Tuning a nanobody against a heavy metal-binding domain-containing protein

The starting design is a nanobody modelled with all three of its binding loops, the CDRs, against a heavy metal-binding domain-containing protein.

The target, possibly a single domain of that protein: MILTTTNNIENFKIVDYLGIVTGTAYDSSYTSNGTRMSFKDMFSMSKYYEKYTLGLESIKEKAFQNLKDNATKLGANAVVGIQLDVEPLANSSTLLVSITGTAVKVA

The starting nanobody: QVQLVESGGGLVQAGGSLRLSCAASGSIASNAIKGWYRQAPGKERELVAAINSEGSTKYADSVKGRFTISRDNAKNTVYLQMNSLKPEDTAVYYCNFRGVRVRRTRPVKENYWGKGTPVTVSS

Numbering runs sequentially along each chain rather than by an antibody scheme. In the binder's CDR1, N31 rests against target Y30 and Y48, and I33 against target F43 and M45. CDR2 gathers A50, N52 and K58 around target F43. CDR3 spreads across the target's helical M45, Y49 and Y52 and reaches strand residues L84 and V86, while binder R98 hydrogen-bonds to the backbone of target F43.

All structures and outcomes here come from computation, not from experiment. Each variant is built on the best design so far, the template, and compared with it.

1. Q: What happens with K to Y at position 58 in CDR2, plus V to I at position 102 and N to D at position 111 in CDR3? A: The variant is predicted to bind better and becomes the template. Y58 lies against target F39 as well as F43, I102 trades target L95 for P88, and D111 meets target M45, where the asparagine had no consistent partner. Binder T105 loses its hydrogen bond to target K60, but P107 gains one to target Y49. Wider coverage of nonpolar surface may explain the gain, though no single substitution can be credited.

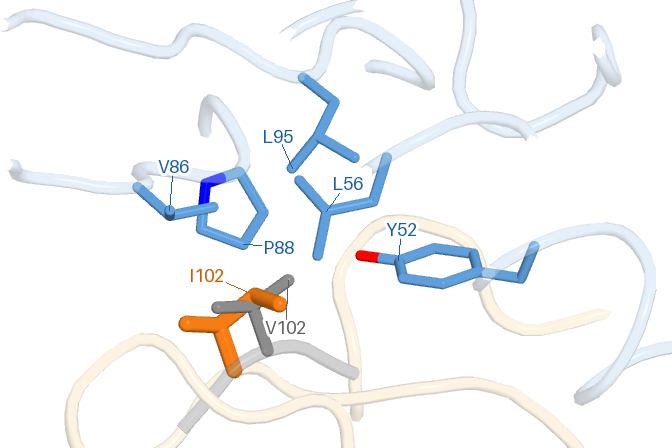
V to I at position 102 near target Y52, V86 and P88, with the old side chain gray, the new one orange and target residues blue. Only one of the repeated predictions is pictured each time, with dashes for its possible hydrogen bonds; the text counts only contacts that most of the models share.

2. Q: How does N to Y at position 52 in CDR2 fare alongside E to V at position 110 in CDR3? A: Predicted binding is far weaker, and the template stays. Binder N52 sits against target Y30 and F39, while E110 only grazes target M45. A tyrosine may be too bulky for the space beside those rings, but the variant cannot be placed reliably on the target, so this is conjecture.

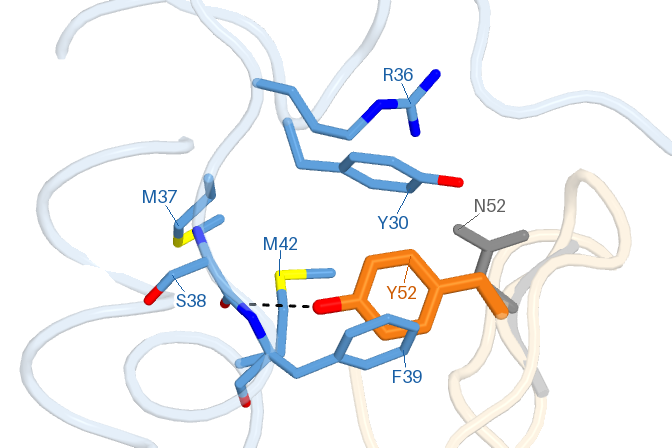
N to Y at position 52, with target Y30, F39 and M42.

3. Q: What about S to T at position 30 and A to I at position 32, both in CDR1? A: The ranking is essentially unchanged, and neither is kept. T30 leans on target L89 and A90 but lacks the serine's hydrogen bond to the L89 backbone. Binder position 32 hardly reaches target Y30 with either side chain, so the added bulk seems to find little use.

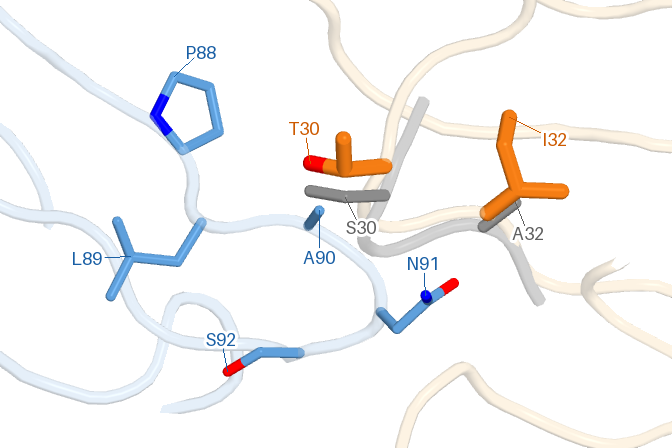
S to T at position 30 and A to I at position 32, beside target L89, A90 and N91.

4. Q: What comes of A to V at position 50 and N to T at position 52 in CDR2? A: The pair is predicted to boost binding and is carried forward. V50 touches target F39 and F43, where the template's alanine reaches only F39. T52 stays against target Y30 and picks up M42. Compact, branched side chains plausibly fill this greasy patch without crowding it, although their separate effects are unknown.

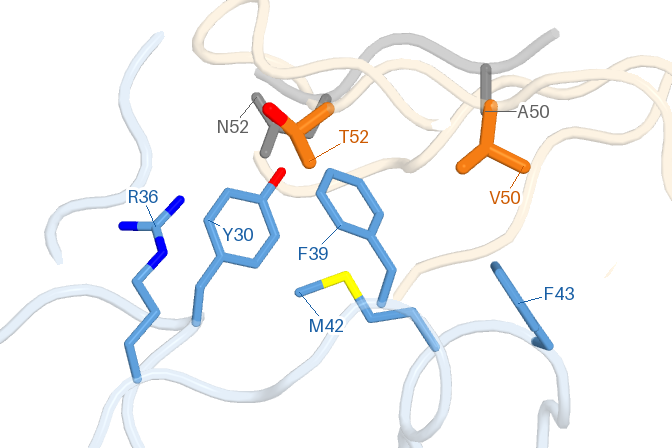
N to T at position 52 and A to V at position 50, among target Y30, F39, M42 and F43.

5. Q: What does P to L at position 107 in CDR3 do? A: It is predicted to diminish binding, so proline stays. Leucine still meets target Y49, Y52 and L56 and even adds T53, but the backbone hydrogen bond to Y49 disappears. Nearby, binder T105 comes away from target L84 and V86. Proline restricts the backbone, and here it probably holds the loop in a shape that serves its neighbours too.

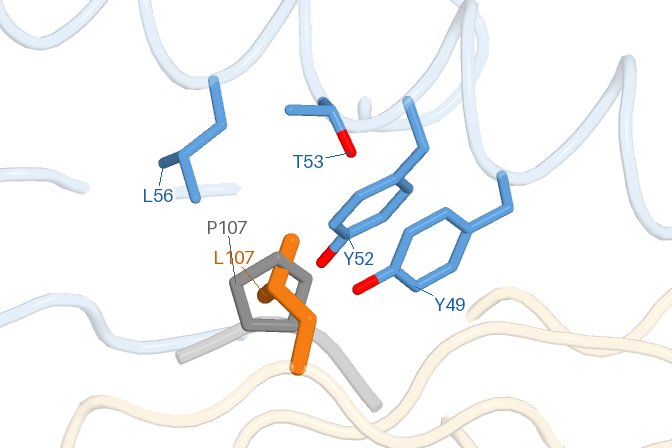
P to L at position 107, with target Y49, Y52, T53 and L56.

6. Q: How does CDR2 respond to S to R at position 56, T to I at position 57 and Y to P at position 58? A: This variant ranks lower and is set aside. Where serine made only glancing contact, R56 puts a positive charge next to the target's positive R36. I57 has no lasting target contact, and both P58 and binder V50 lose target F43. Charge repulsion and poorer cover of that ring are both plausible causes.

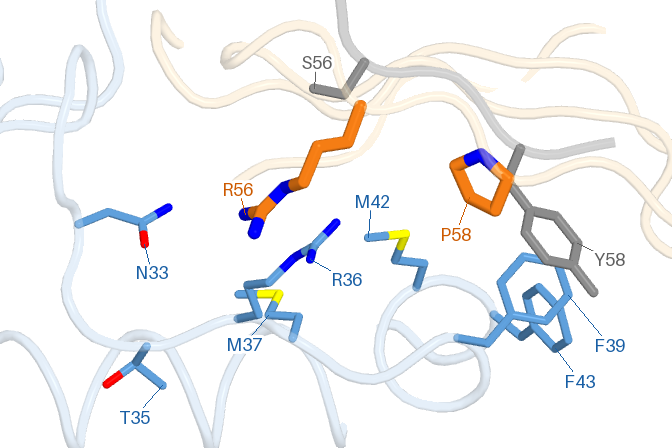
S to R at position 56 and Y to P at position 58, near target R36, F39 and F43.

7. Q: What follows from S to D at position 56 in CDR2, with K to P at position 109 and E to Y at position 110 in CDR3? A: Predicted binding is stronger, and all three enter the template. D56 forms a salt bridge with target R36. P109 keeps target Y49 but gives up M45, which Y110 only brushes, as the glutamate did. Charge pairing is an appealing explanation given the arginine in variant 6, but proline may also stiffen CDR3.

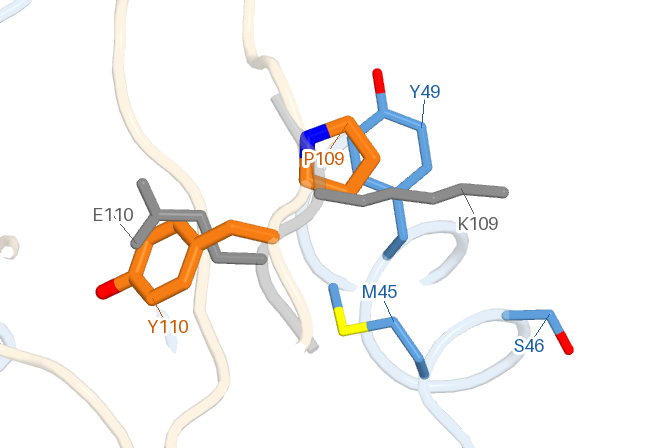
K to P at position 109 and E to Y at position 110, beside target M45, S46 and Y49.

8. Q: What is the effect of S to N at position 30 and N to Q at position 31 in CDR1, with Y to L at position 58 in CDR2? A: The variant is about level by the score, so the template stands. N30 loses the serine's hydrogen bond to target N91, while the longer Q31 bonds to the backbone of target L89, S92 and T94. L58 contacts target F39 and F43 as tyrosine does. New hydrogen bonds need not pay off, perhaps because polar groups must shed water to form them.

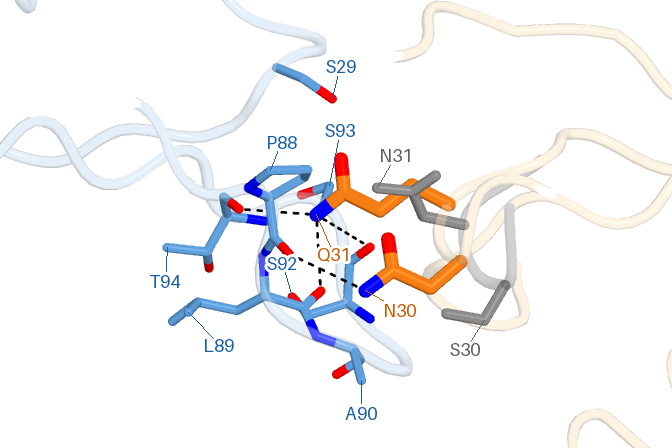
N to Q at position 31 and S to N at position 30, with target L89, A90, S92 and T94.

9. Q: How do S to Q at position 53 and E to D at position 54 in CDR2 combine with V to L at position 100 in CDR3? A: Together they rank far lower and are dropped. Q53 and L100 both reach target Y48, and D54 preserves the salt bridge to target R36. However, the hydrogen bond from binder position 53 to the target S92 backbone goes, and binder I33 and V50 lose target Y30 and F39, respectively. The two larger side chains may be pushing their neighbours off the surface.

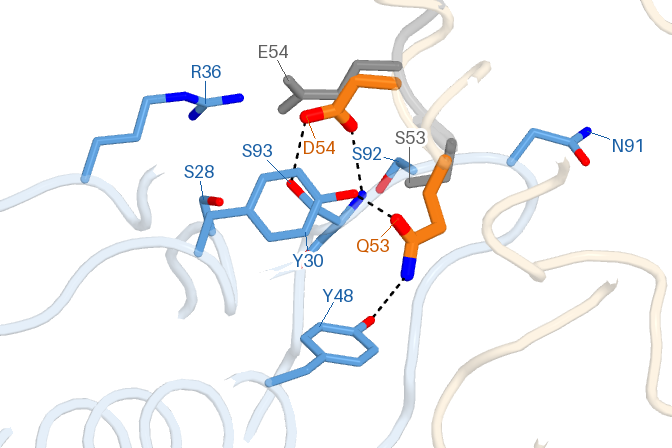
E to D at position 54 and S to Q at position 53, near target Y30, R36, Y48 and S92.

10. Q: What about N to D at position 31 in CDR1, with D to Y at position 56 and Y to N at position 58 in CDR2? A: The variant is predicted to bind much worse, leaving the template in place. Y56 lies against target R36 but cannot pair with its charge, and the small, polar N58 retains target F43 but loses F39. D31 adds hydrogen bonds to target S29 and Y30, which apparently cannot make up for the losses.

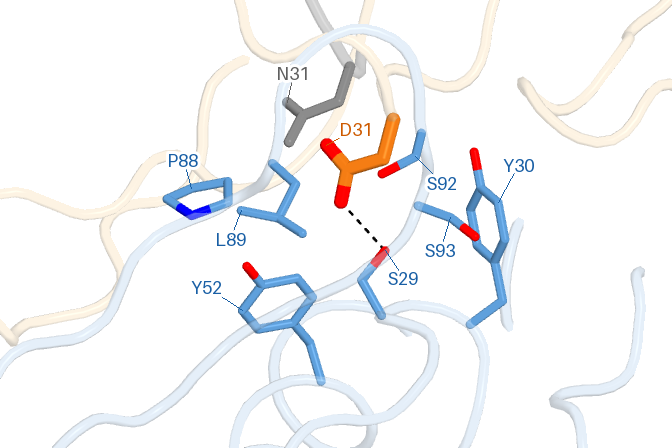
N to D at position 31, with target S29, Y30 and S93.

11. Q: Where do E to D at position 54 and Y to K at position 58 in CDR2, plus T to G at position 105 in CDR3, leave the design? A: Predicted binding is about the same, and the set is not adopted. D54 keeps the glutamate's partners, and K58 still touches target F39 and F43, presumably through its hydrocarbon stem. G105 gives up the threonine's fit against target L84 and V86. A flat result like this could conceal offsetting effects.

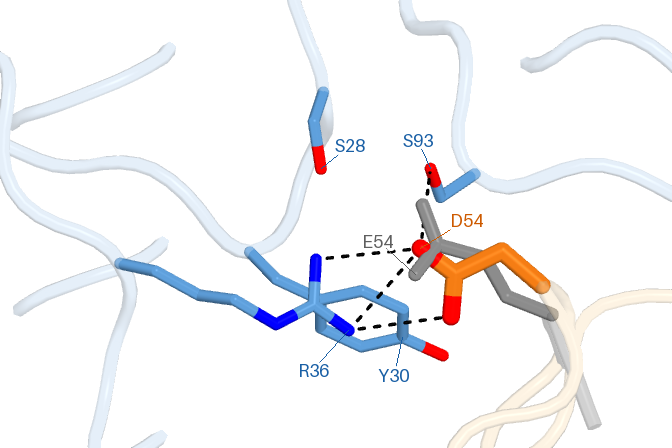
E to D at position 54, beside target Y30, R36 and S93.

12. Q: What happens with N to S at position 31 in CDR1, plus T to P at position 105 and D to E at position 111 in CDR3? A: The result is far inferior by the score and is discarded. S31 gains contact with target Y30 and S93, but P105 leaves target L84 and V86, and E111 leaves M45. Binder P107 also lifts off target Y49, Y52 and L56. A proline at position 105 may bend CDR3 away from the helical surface.

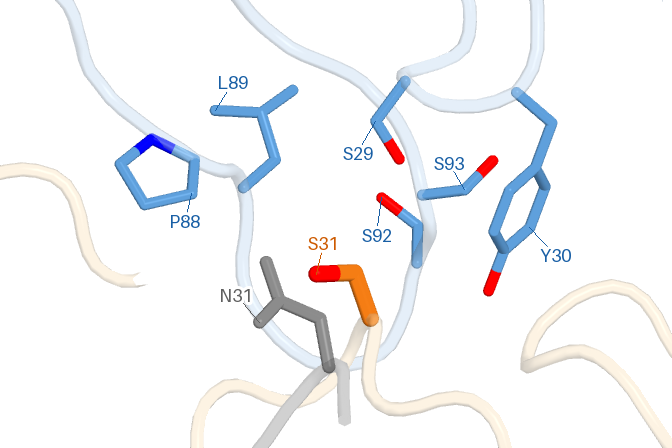
N to S at position 31, near target Y30, S92 and S93.

13. Q: What results from I to V at position 33, T to S at position 52 and V to T at position 100, one in each CDR? A: They are predicted to diminish binding sharply, and none is kept. In the template, I33 and T52 share target Y30 and M42, while V100 rests on target Y49 and Y52. No trustworthy arrangement emerges for the variant. Each substitution removes nonpolar surface, which may loosen the fit against these rings.

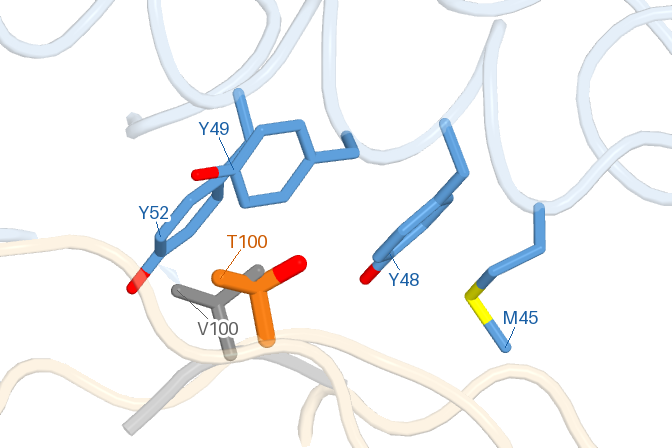
V to T at position 100, among target M45, Y48, Y49 and Y52.

14. Q: How does CDR3 take R to E at position 98 and V to N at position 108? A: Predicted binding is much weaker, so the template holds. R98 hydrogen-bonds to the backbone of target M42 and F43 and lies along M45, whereas V108 only skims target Y49. Glutamate's side chain cannot donate those bonds and would bring negative charge toward backbone oxygens. That makes it the likelier cause, though the variant's placement is too uncertain to confirm this.

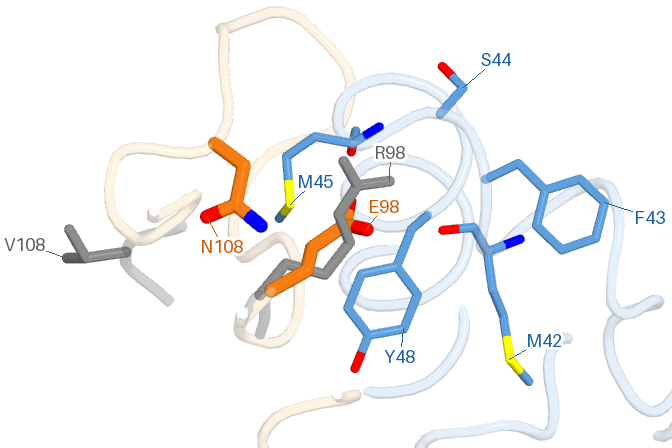
R to E at position 98 and V to N at position 108, overlaid on the template's pose, with target M42, F43 and M45.

15. Q: What does V to F at position 108 in CDR3 do? A: It makes no clear difference to the ranking, and valine stays. Both side chains have only marginal contact with target Y49, suggesting that this position contributes little to the interface.

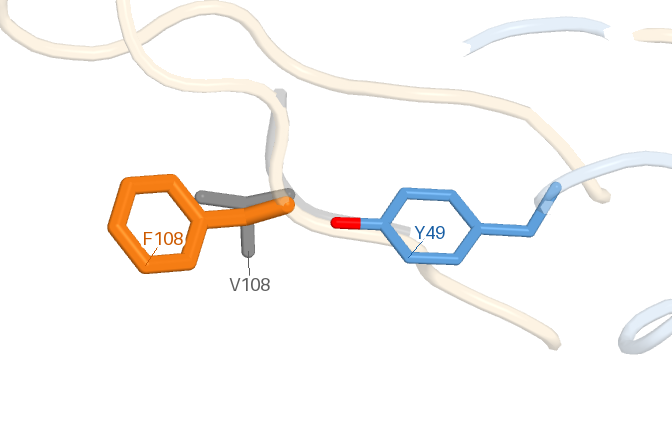
V to F at position 108, beside target Y49.

16. Q: What does E to D at position 54 in CDR2 do alone? A: The variant ranks higher, and the substitution is kept. Like glutamate, D54 pairs with target R36, hydrogen-bonds to S93 and rests against Y30. The only new contact is between binder framework residue N73 and target N91, so the contacts explain little, although a shorter side chain may lose less freedom on binding. The result suggests that the accompanying substitutions caused the drop in variant 9 and masked a gain in variant 11.

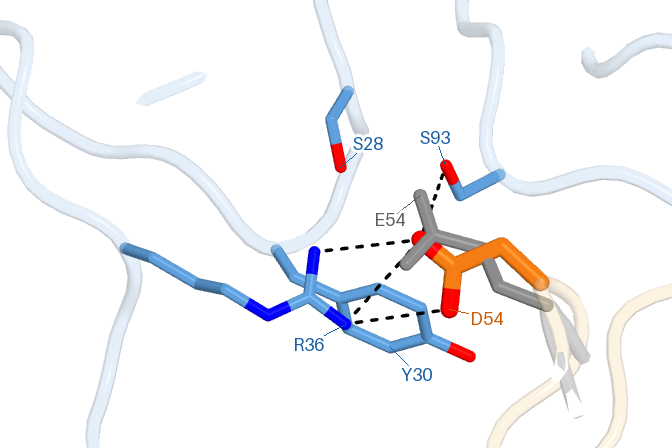
E to D at position 54, with target S28, Y30, R36 and S93.

The best design overall is variant 16, which accumulates the substitutions of variants 1, 4, 7 and 16 and is predicted to bind far better than the start, with a confidently modelled interface.

Its sequence: QVQLVESGGGLVQAGGSLRLSCAASGSIASNAIKGWYRQAPGKERELVAVITSDGDTYYADSVKGRFTISRDNAKNTVYLQMNSLKPEDTAVYYCNFRGVRIRRTRPVPYDYWGKGTPVTVSS

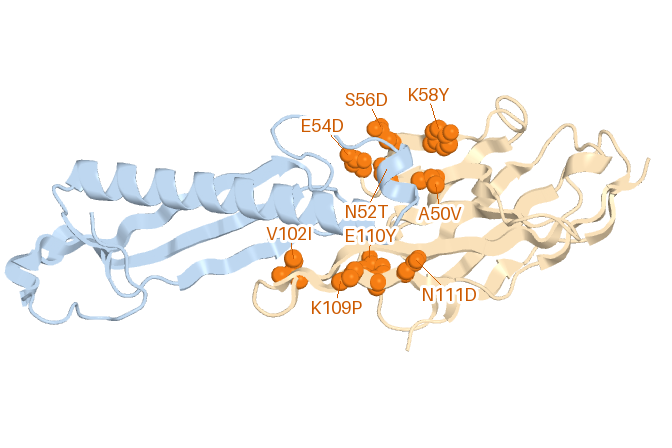
The whole final complex, with the target pale blue, the binder pale orange and side chains that differ from the start as orange spheres.

What does this target want from a binder? The predictions favor compact side chains with nonpolar surface against its aromatic and methionine residues. Binder I33, V50 and T52 cover the patch around target Y30, F39, M42 and F43, while V100 and I102 meet the helical tyrosines and the neighbouring strand. Binder position 58 seems to need enough reach to span target F39 and F43, which tyrosine, leucine and lysine all have.

They also favor aspartates at binder positions 54 and 56 facing target R36, a small hydrogen-bonding serine at 53, arginine at 98 to bond with the target backbone, and proline at 107. The modelled results argue against leucine at 107 and, less certainly because the substitutions came in groups, against positive charge at 56, negative charge at 98, proline at 58 or 105, and enlarging or trimming the snug residues at 52 and 100. Extra bulk at the fringe, at binder positions 32 and 108, brings no predicted benefit.